The starting design was a 63-residue minibinder that laid two helices and a short tail against a VOC family protein from Sphingobacterium. All the structures and outcomes described here were computed, and none was measured in a lab.

Target sequence: MKLDPIVAVQDVQKSAVWYERLLNLHNSHGGENFAVLQDSSGETIICLHQWAEHHHPSMENPDLAHGNGLILYFKTKDYQGIYDTAKEMQIKMIEDLHRNMNSKKMEFSFYDLDGYYISITEDHNYEG

Starting binder: VSDSDDSLDARENRLLRAIAEAKAQAAAEMKRLGPNSPEGKAVYREYRRRKKELLDDFFLPNR

In silico complex, binder last:
Amino acid sequence: MKLDPIVAVQDVQKSAVWYERLLNLHNSHGGENFAVLQDSSGETIICLHQWAEHHHPSMENPDLAHGNGLILYFKTKDYQGIYDTAKEMQIKMIEDLHRNMNSKKMEFSFYDLDGYYISITEDHNYEG
Amino acid sequence: VSDSDDSLDARENRLLRAIAEAKAQAAAEMKRLGPNSPEGKAVYREYRRRKKELLDDFFLPNR
């Protein structure tokens, strides 16, 4: 079983290029109202959908809280490179880069263009 | 009064148009060469490199 998260956004094309540059993803979908963001291996990481475009009940009301209680939690070996890019893009940090005292992993957090909460955390290569 | 012709919206629209043009050009060339051929795959890789340059120029102007 695999989860493909689909989040509703104001402007799919603008959000896609923002995610592509920040997270080094590629939008593999050609439409204006839907984006499929993939990593370098072709794995789907997140999808973007325009509000109210297809009358999906979960996509119909942008005035409700966007993902309240949801964290978009990205684990990556390149957390430092993403942090440096985010600072150059002038992204405002909610939690600045730090080591979590329980997990011992580096992490930082911010909001995306639509107010979804993103946390970037260190992943490590467990294979020698 | 704001009268800048180079507004953020205008810059974003130019970025999105440049990406769309590069994508369309790559798609046409891949169709001509065979998208699964080594030459067609090389065109797609060059398009992705070009898109990254456009994104770097827009998001990271001080590099």
């Amino acid at each position: 079983m695999k989860l493909d998260p689909i989040v509703a956004v104001q402007d799919v094309q603008k959000s896609a290029v923002w995610y592509e540059r920040l997270l080094n993803l590629h939008n593999s979908h050609g439409g204006e109202n839907f984006a499929v963001l993939q990593d370098s291996s072709g794995e789907t990481i997140i999808c973007l959908h325009q509000w109210a475009e297809h009358h999906h009940p979960s996509m119909e009301n942008p005035d409700l809280a966007h993902g309240n209680g949801l964290i978009l939690y990205f684990k990556t070996k390149d957390y430092q490179g993403i942090y440096d890019t985010a600072k150059e893009m002038q992204i405002k940090m909610i939690e600045d880069l730090h080591r979590n005292m329980n997990s011992k992993k580096m992490e930082f957090s911010f909001y995306d263009l639509d107010g979804y909460y993103i946390s970037i955390t260190e992943d490590h290569n467990y294979e020698g | 009064v704001s009268d800048s012709d180079d507004s953020l919206d205008a810059r974003e629209n130019r970025l999105l148009r440049a990406i769309a043009e590069a994508k369309a050009q790559a798609a046409a060339e891949m169709k001509r060469l065979g998208p699964n051929s080594p030459e067609g795959k090389a065109v797609y890789r060059e398009y992705r490199r070009r898109k990254k340059e456009l994104l770097d120029d827009f998001f990271l102007p001080n590099r």

The site centered on a target helix bearing K14, V17, W18, E20 and R21. The binder's first helix met it near K14, while the second ran across it and reached H26 in a neighboring target loop. The tail lay against the target's T85 and E88. Each round altered the best design so far, called the parent.

Round one tried E12N, and predicted binding was reduced. On the binder's first helix, E12 had formed a salt bridge with the target's K14. Asparagine still touched that lysine but had no charge to pair with it, which probably explains the loss. A hydrogen bond from binder K51 to target H26 also disappeared.

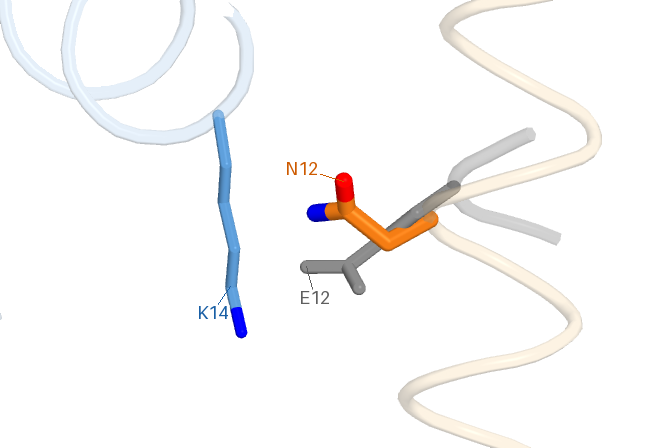
E12N beside target K14, with the old side chain in gray, the new one in orange and target residues in blue. Only one of the repeated predictions is pictured each time, with dashes for its possible hydrogen bonds; the text counts only contacts that most of the models share.

K23A, in round two, was predicted to bind far worse. This first-helix lysine had only grazed the target's loop residues H29 and G30, yet the alanine variant could not be placed reliably on the target. So faint a contact does not explain so large a drop.

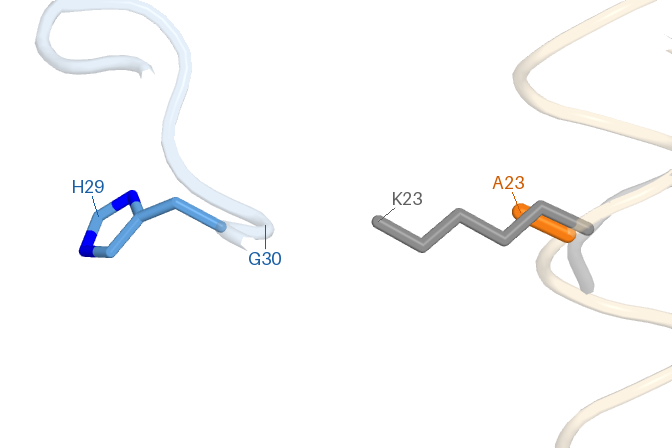
K23A laid onto the parent's pose, with target H29 and G30.

Round three combined F59Y with R63N and was far inferior by the score. F59, on the second helix, had nestled among the target's V17, W18, R21 and M89, while R63 in the tail formed a salt bridge with target E88. The pair added a hydroxyl at a largely greasy patch and removed a charge. Either could have left the binding mode as uncertain as it was.

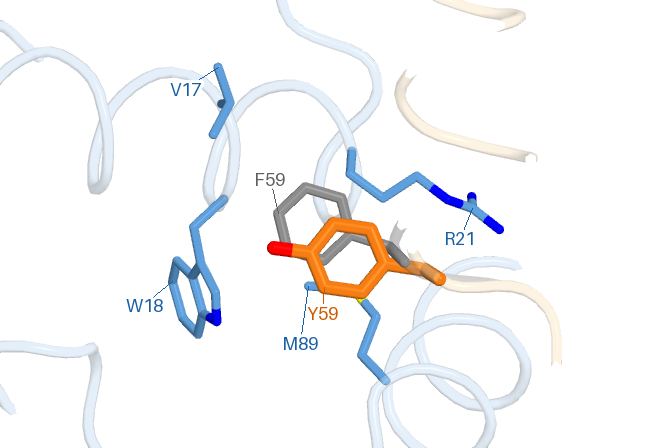
F59Y among target V17, W18, R21 and M89.

Round four made R63Q alone, and predicted binding fell sharply, with no dependable placement. Glutamine removed a positive charge near the target's R21, but it also gave up the salt bridge to E88. That attraction apparently mattered more than any repulsion.

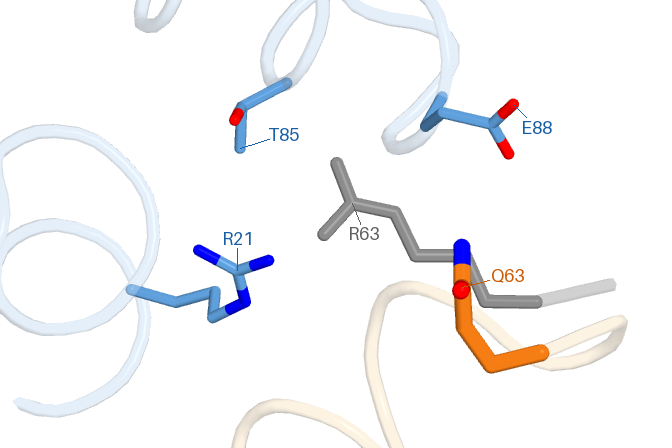
R63Q with target R21, T85 and E88.

With K51V in round five, predicted binding was greatly reduced. From the second helix, K51 had made a salt bridge to target E20 and a hydrogen bond to H26. Valine is short and nonpolar and can make neither, a likely reason the variant found no clear position.

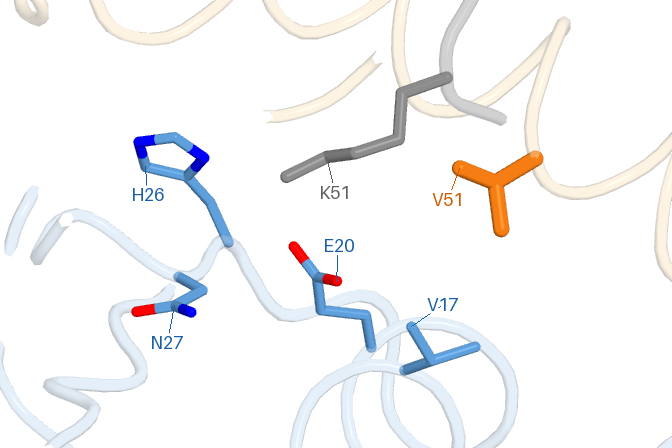
K51V near target V17, E20, H26 and N27.

Round six paired R48Q with K51L and was predicted to bind much worse. R48, a turn earlier on the same helix, had rested against target H26. Leucine, like valine, offered no charge to target E20. That fits the unresolved pose, although the two changes cannot be weighed separately.

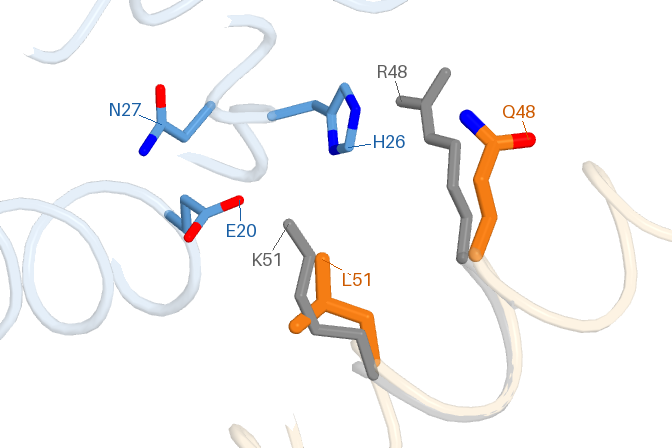
K51L and R48Q laid onto the parent's pose, with target E20, H26 and N27.

F59L came in round seven and proved far inferior by the score. Leucine kept the position hydrophobic, but the complex was no longer well defined. The target patch around V17, W18 and M89 seems to need the broad, flat ring of phenylalanine.

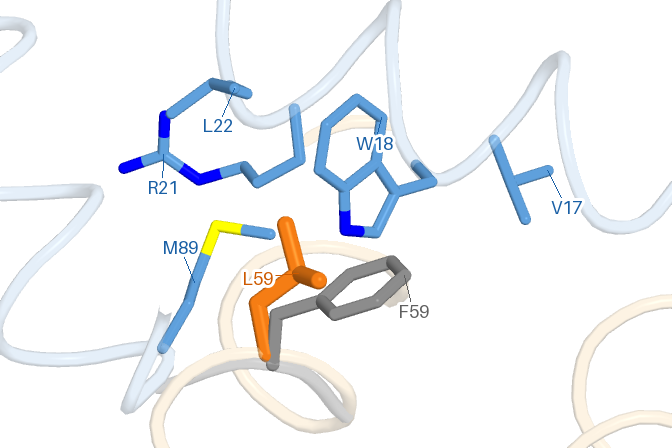
F59L laid onto the parent's pose, with target V17, W18, R21, L22 and M89.

In round eight, I19A and R48Y together greatly reduced predicted binding. I19, on the first helix, had only brushed target V17, and R48 had leaned on H26. With no trustworthy pose to inspect, the loss could not be assigned to either the smaller alanine or the aromatic tyrosine.

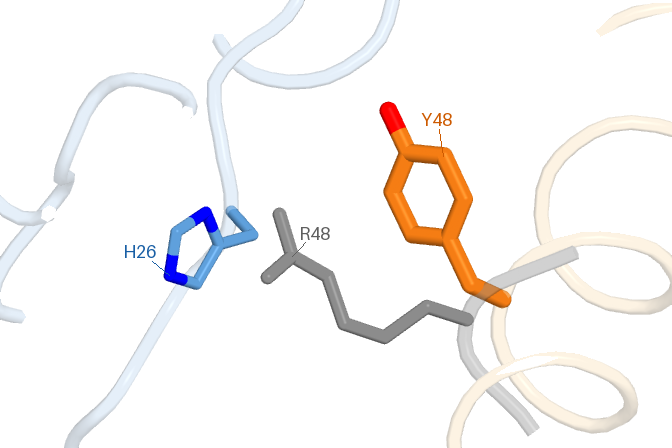
R48Y next to target H26.

Round nine brought E12D and F59I, a variant predicted to bind far worse and left without a clear placement. Aspartate kept the charge that had paired with target K14 but shortened its reach. Isoleucine, like leucine, took the ring away from the hydrophobic patch. Both may have contributed.

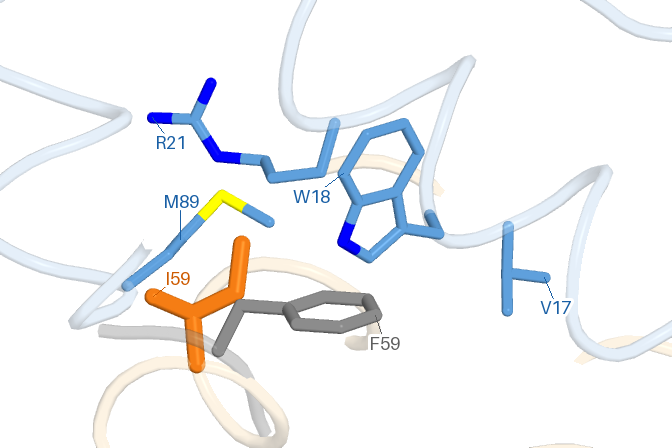
F59I laid onto the parent's pose, with target V17, W18, R21 and M89.

R48L, in round ten, was much inferior by the score. Leucine still lay against target H26, as arginine had, so the contacts do not account for the result. Arginine's charge or length may have mattered in some less direct way.

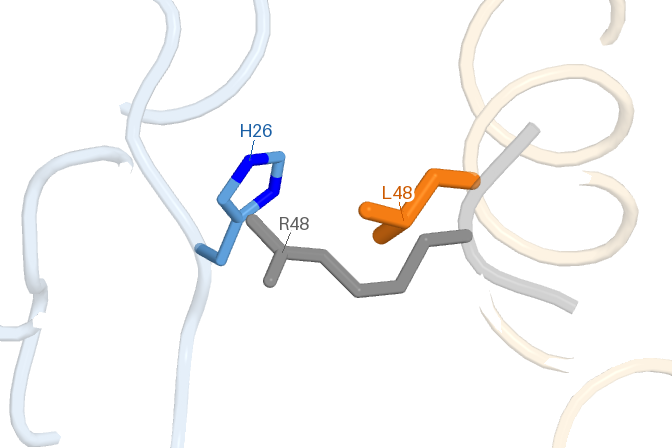
R48L next to target H26.

Round eleven tried K52R, and predicted binding improved. On the second helix, K52 had simply sat near the like-charged R21 of the target. Arginine kept that charge but also packed against R21 and hydrogen-bonded to target N24, while binder Y44 added packing against H26. The longer side chain, with its flat tip rich in hydrogen-bond donors, plausibly made both new contacts at position 52 possible. This design became the parent.

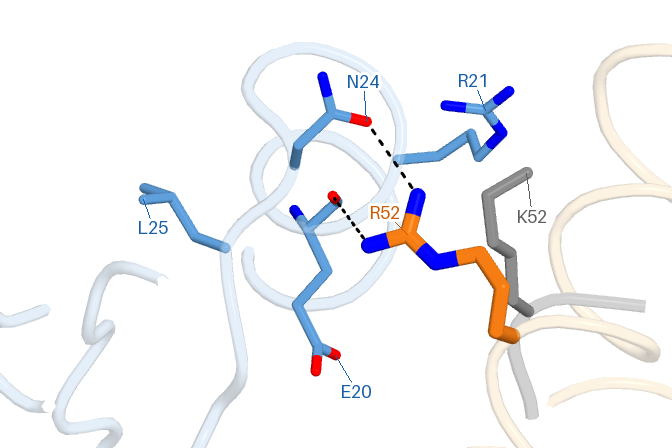
K52R with target E20, R21, N24 and L25.

L60A, in round twelve, was predicted to bind far worse than the new parent. This tail leucine had lain against the target's T85 and E88. Alanine covers much less surface, and the uncertain pose suggests that leucine had helped hold the tail down.

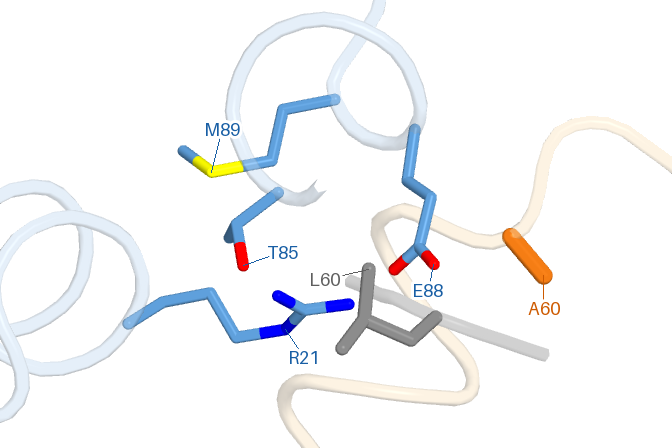
L60A with target R21, T85, E88 and M89.

Round thirteen combined R52M and D56Y, and predicted binding dropped steeply. D56, one helical turn beyond R52, had formed a salt bridge with target R21. Tyrosine could not supply that charge, nor could methionine replace the hydrogen bond to target N24. No reliable complex emerged.

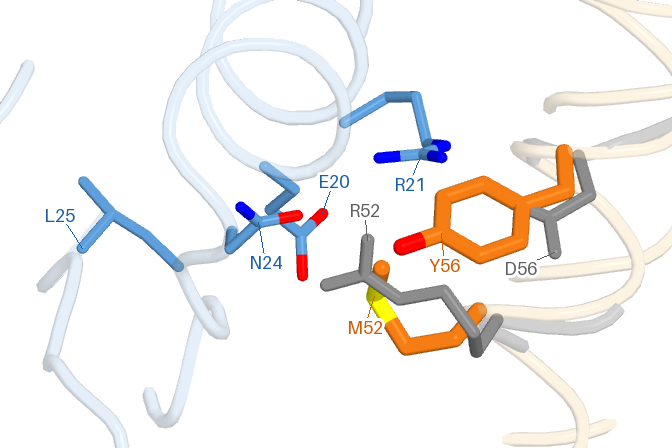
R52M and D56Y laid onto the parent's pose, with target E20, R21, N24 and L25.

R52W with D56W, in round fourteen, was likewise far inferior by the score and lacked a settled pose. Aromatic rings can stack against arginine, but two tryptophans evidently did not make up for the parent's contacts with target R21 and N24. Neither position was isolated in these pairs.

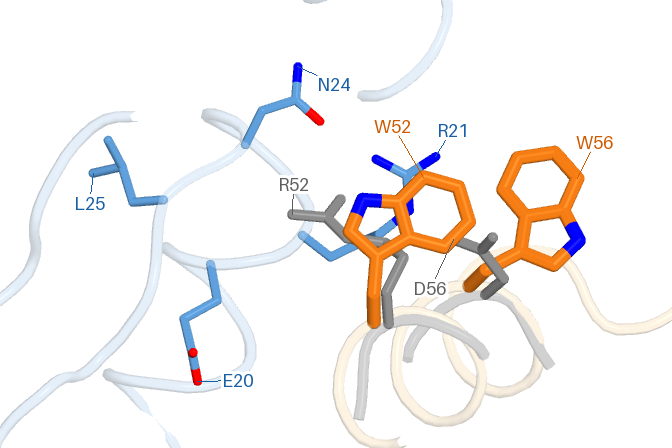
R52W and D56W laid onto the parent's pose, with target E20, R21, N24 and L25.

Round fifteen made I19V and Y44D, and the design was predicted to bind better. I19 had been marginal to target V17, while Y44 on the second helix had both touched and hydrogen-bonded to H26. Neither replacement kept a consistent target contact, though binder L16 gained one with target K14. A small shift in seating is possible, but the contacts do not really explain the gain or show which change caused it. Both were carried forward.

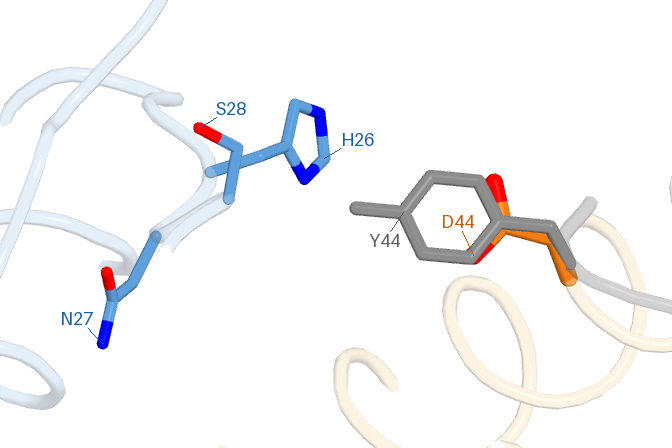
Y44D near target H26, N27 and S28.

With L16P and F59L in round sixteen, predicted binding was greatly reduced and the pose became unreliable. L16 had rested on the target's Q13, K14 and V17, and proline tends to disrupt helices. However, F59L had already caused a large loss alone, so the proline's share is unknown.

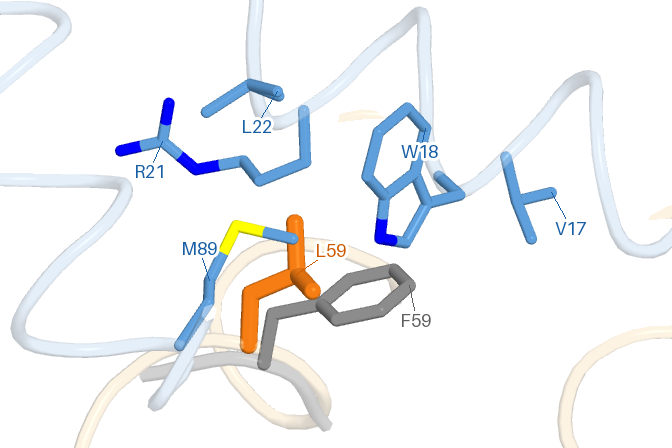
F59L laid onto the parent's pose, with target V17, W18, R21, L22 and M89.

The best design overall came from round fifteen and carried I19V, Y44D and K52R. It was predicted to bind far better than the start, with a confidently modelled interface.

Final binder: VSDSDDSLDARENRLLRAVAEAKAQAAAEMKRLGPNSPEGKAVDREYRRRKRELLDDFFLPNR

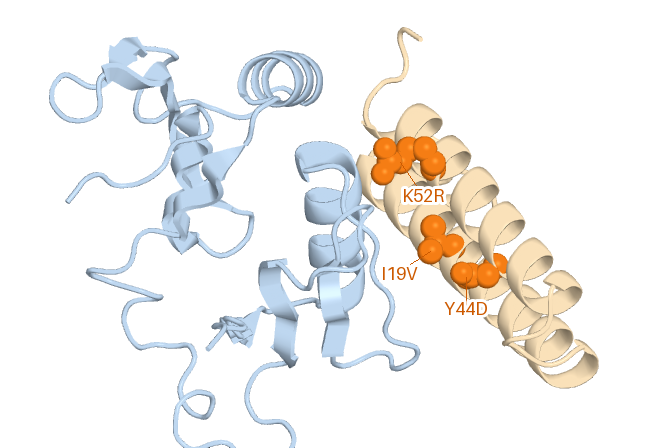
The whole final complex, with the target in pale blue, the binder in pale orange and side chains that differ from the start as orange spheres.

For this target, the predictions favor a hydrophobic center ringed by matched charges. The center is binder F59 against target V17, W18, R21 and M89, with leucines at binder positions 16, 55 and 60 alongside. Around it, acidic E12 and D56 pair with the target's K14 and R21, and basic K51 and R63 pair with its E20 and E88. Arginine is favored at binder position 52, where it reached target N24 and the backbone of E20 in the best design. K23, which there hydrogen-bonded to the backbone of target H29 and G30, is worth keeping, as is R48, although its role is unclear. The Y44 contact with target H26 appears dispensable. The predictions argue against neutralizing the salt bridges, swapping F59 for an aliphatic residue, trimming K23 or L60 to alanine, or putting large uncharged side chains at both 52 and 56.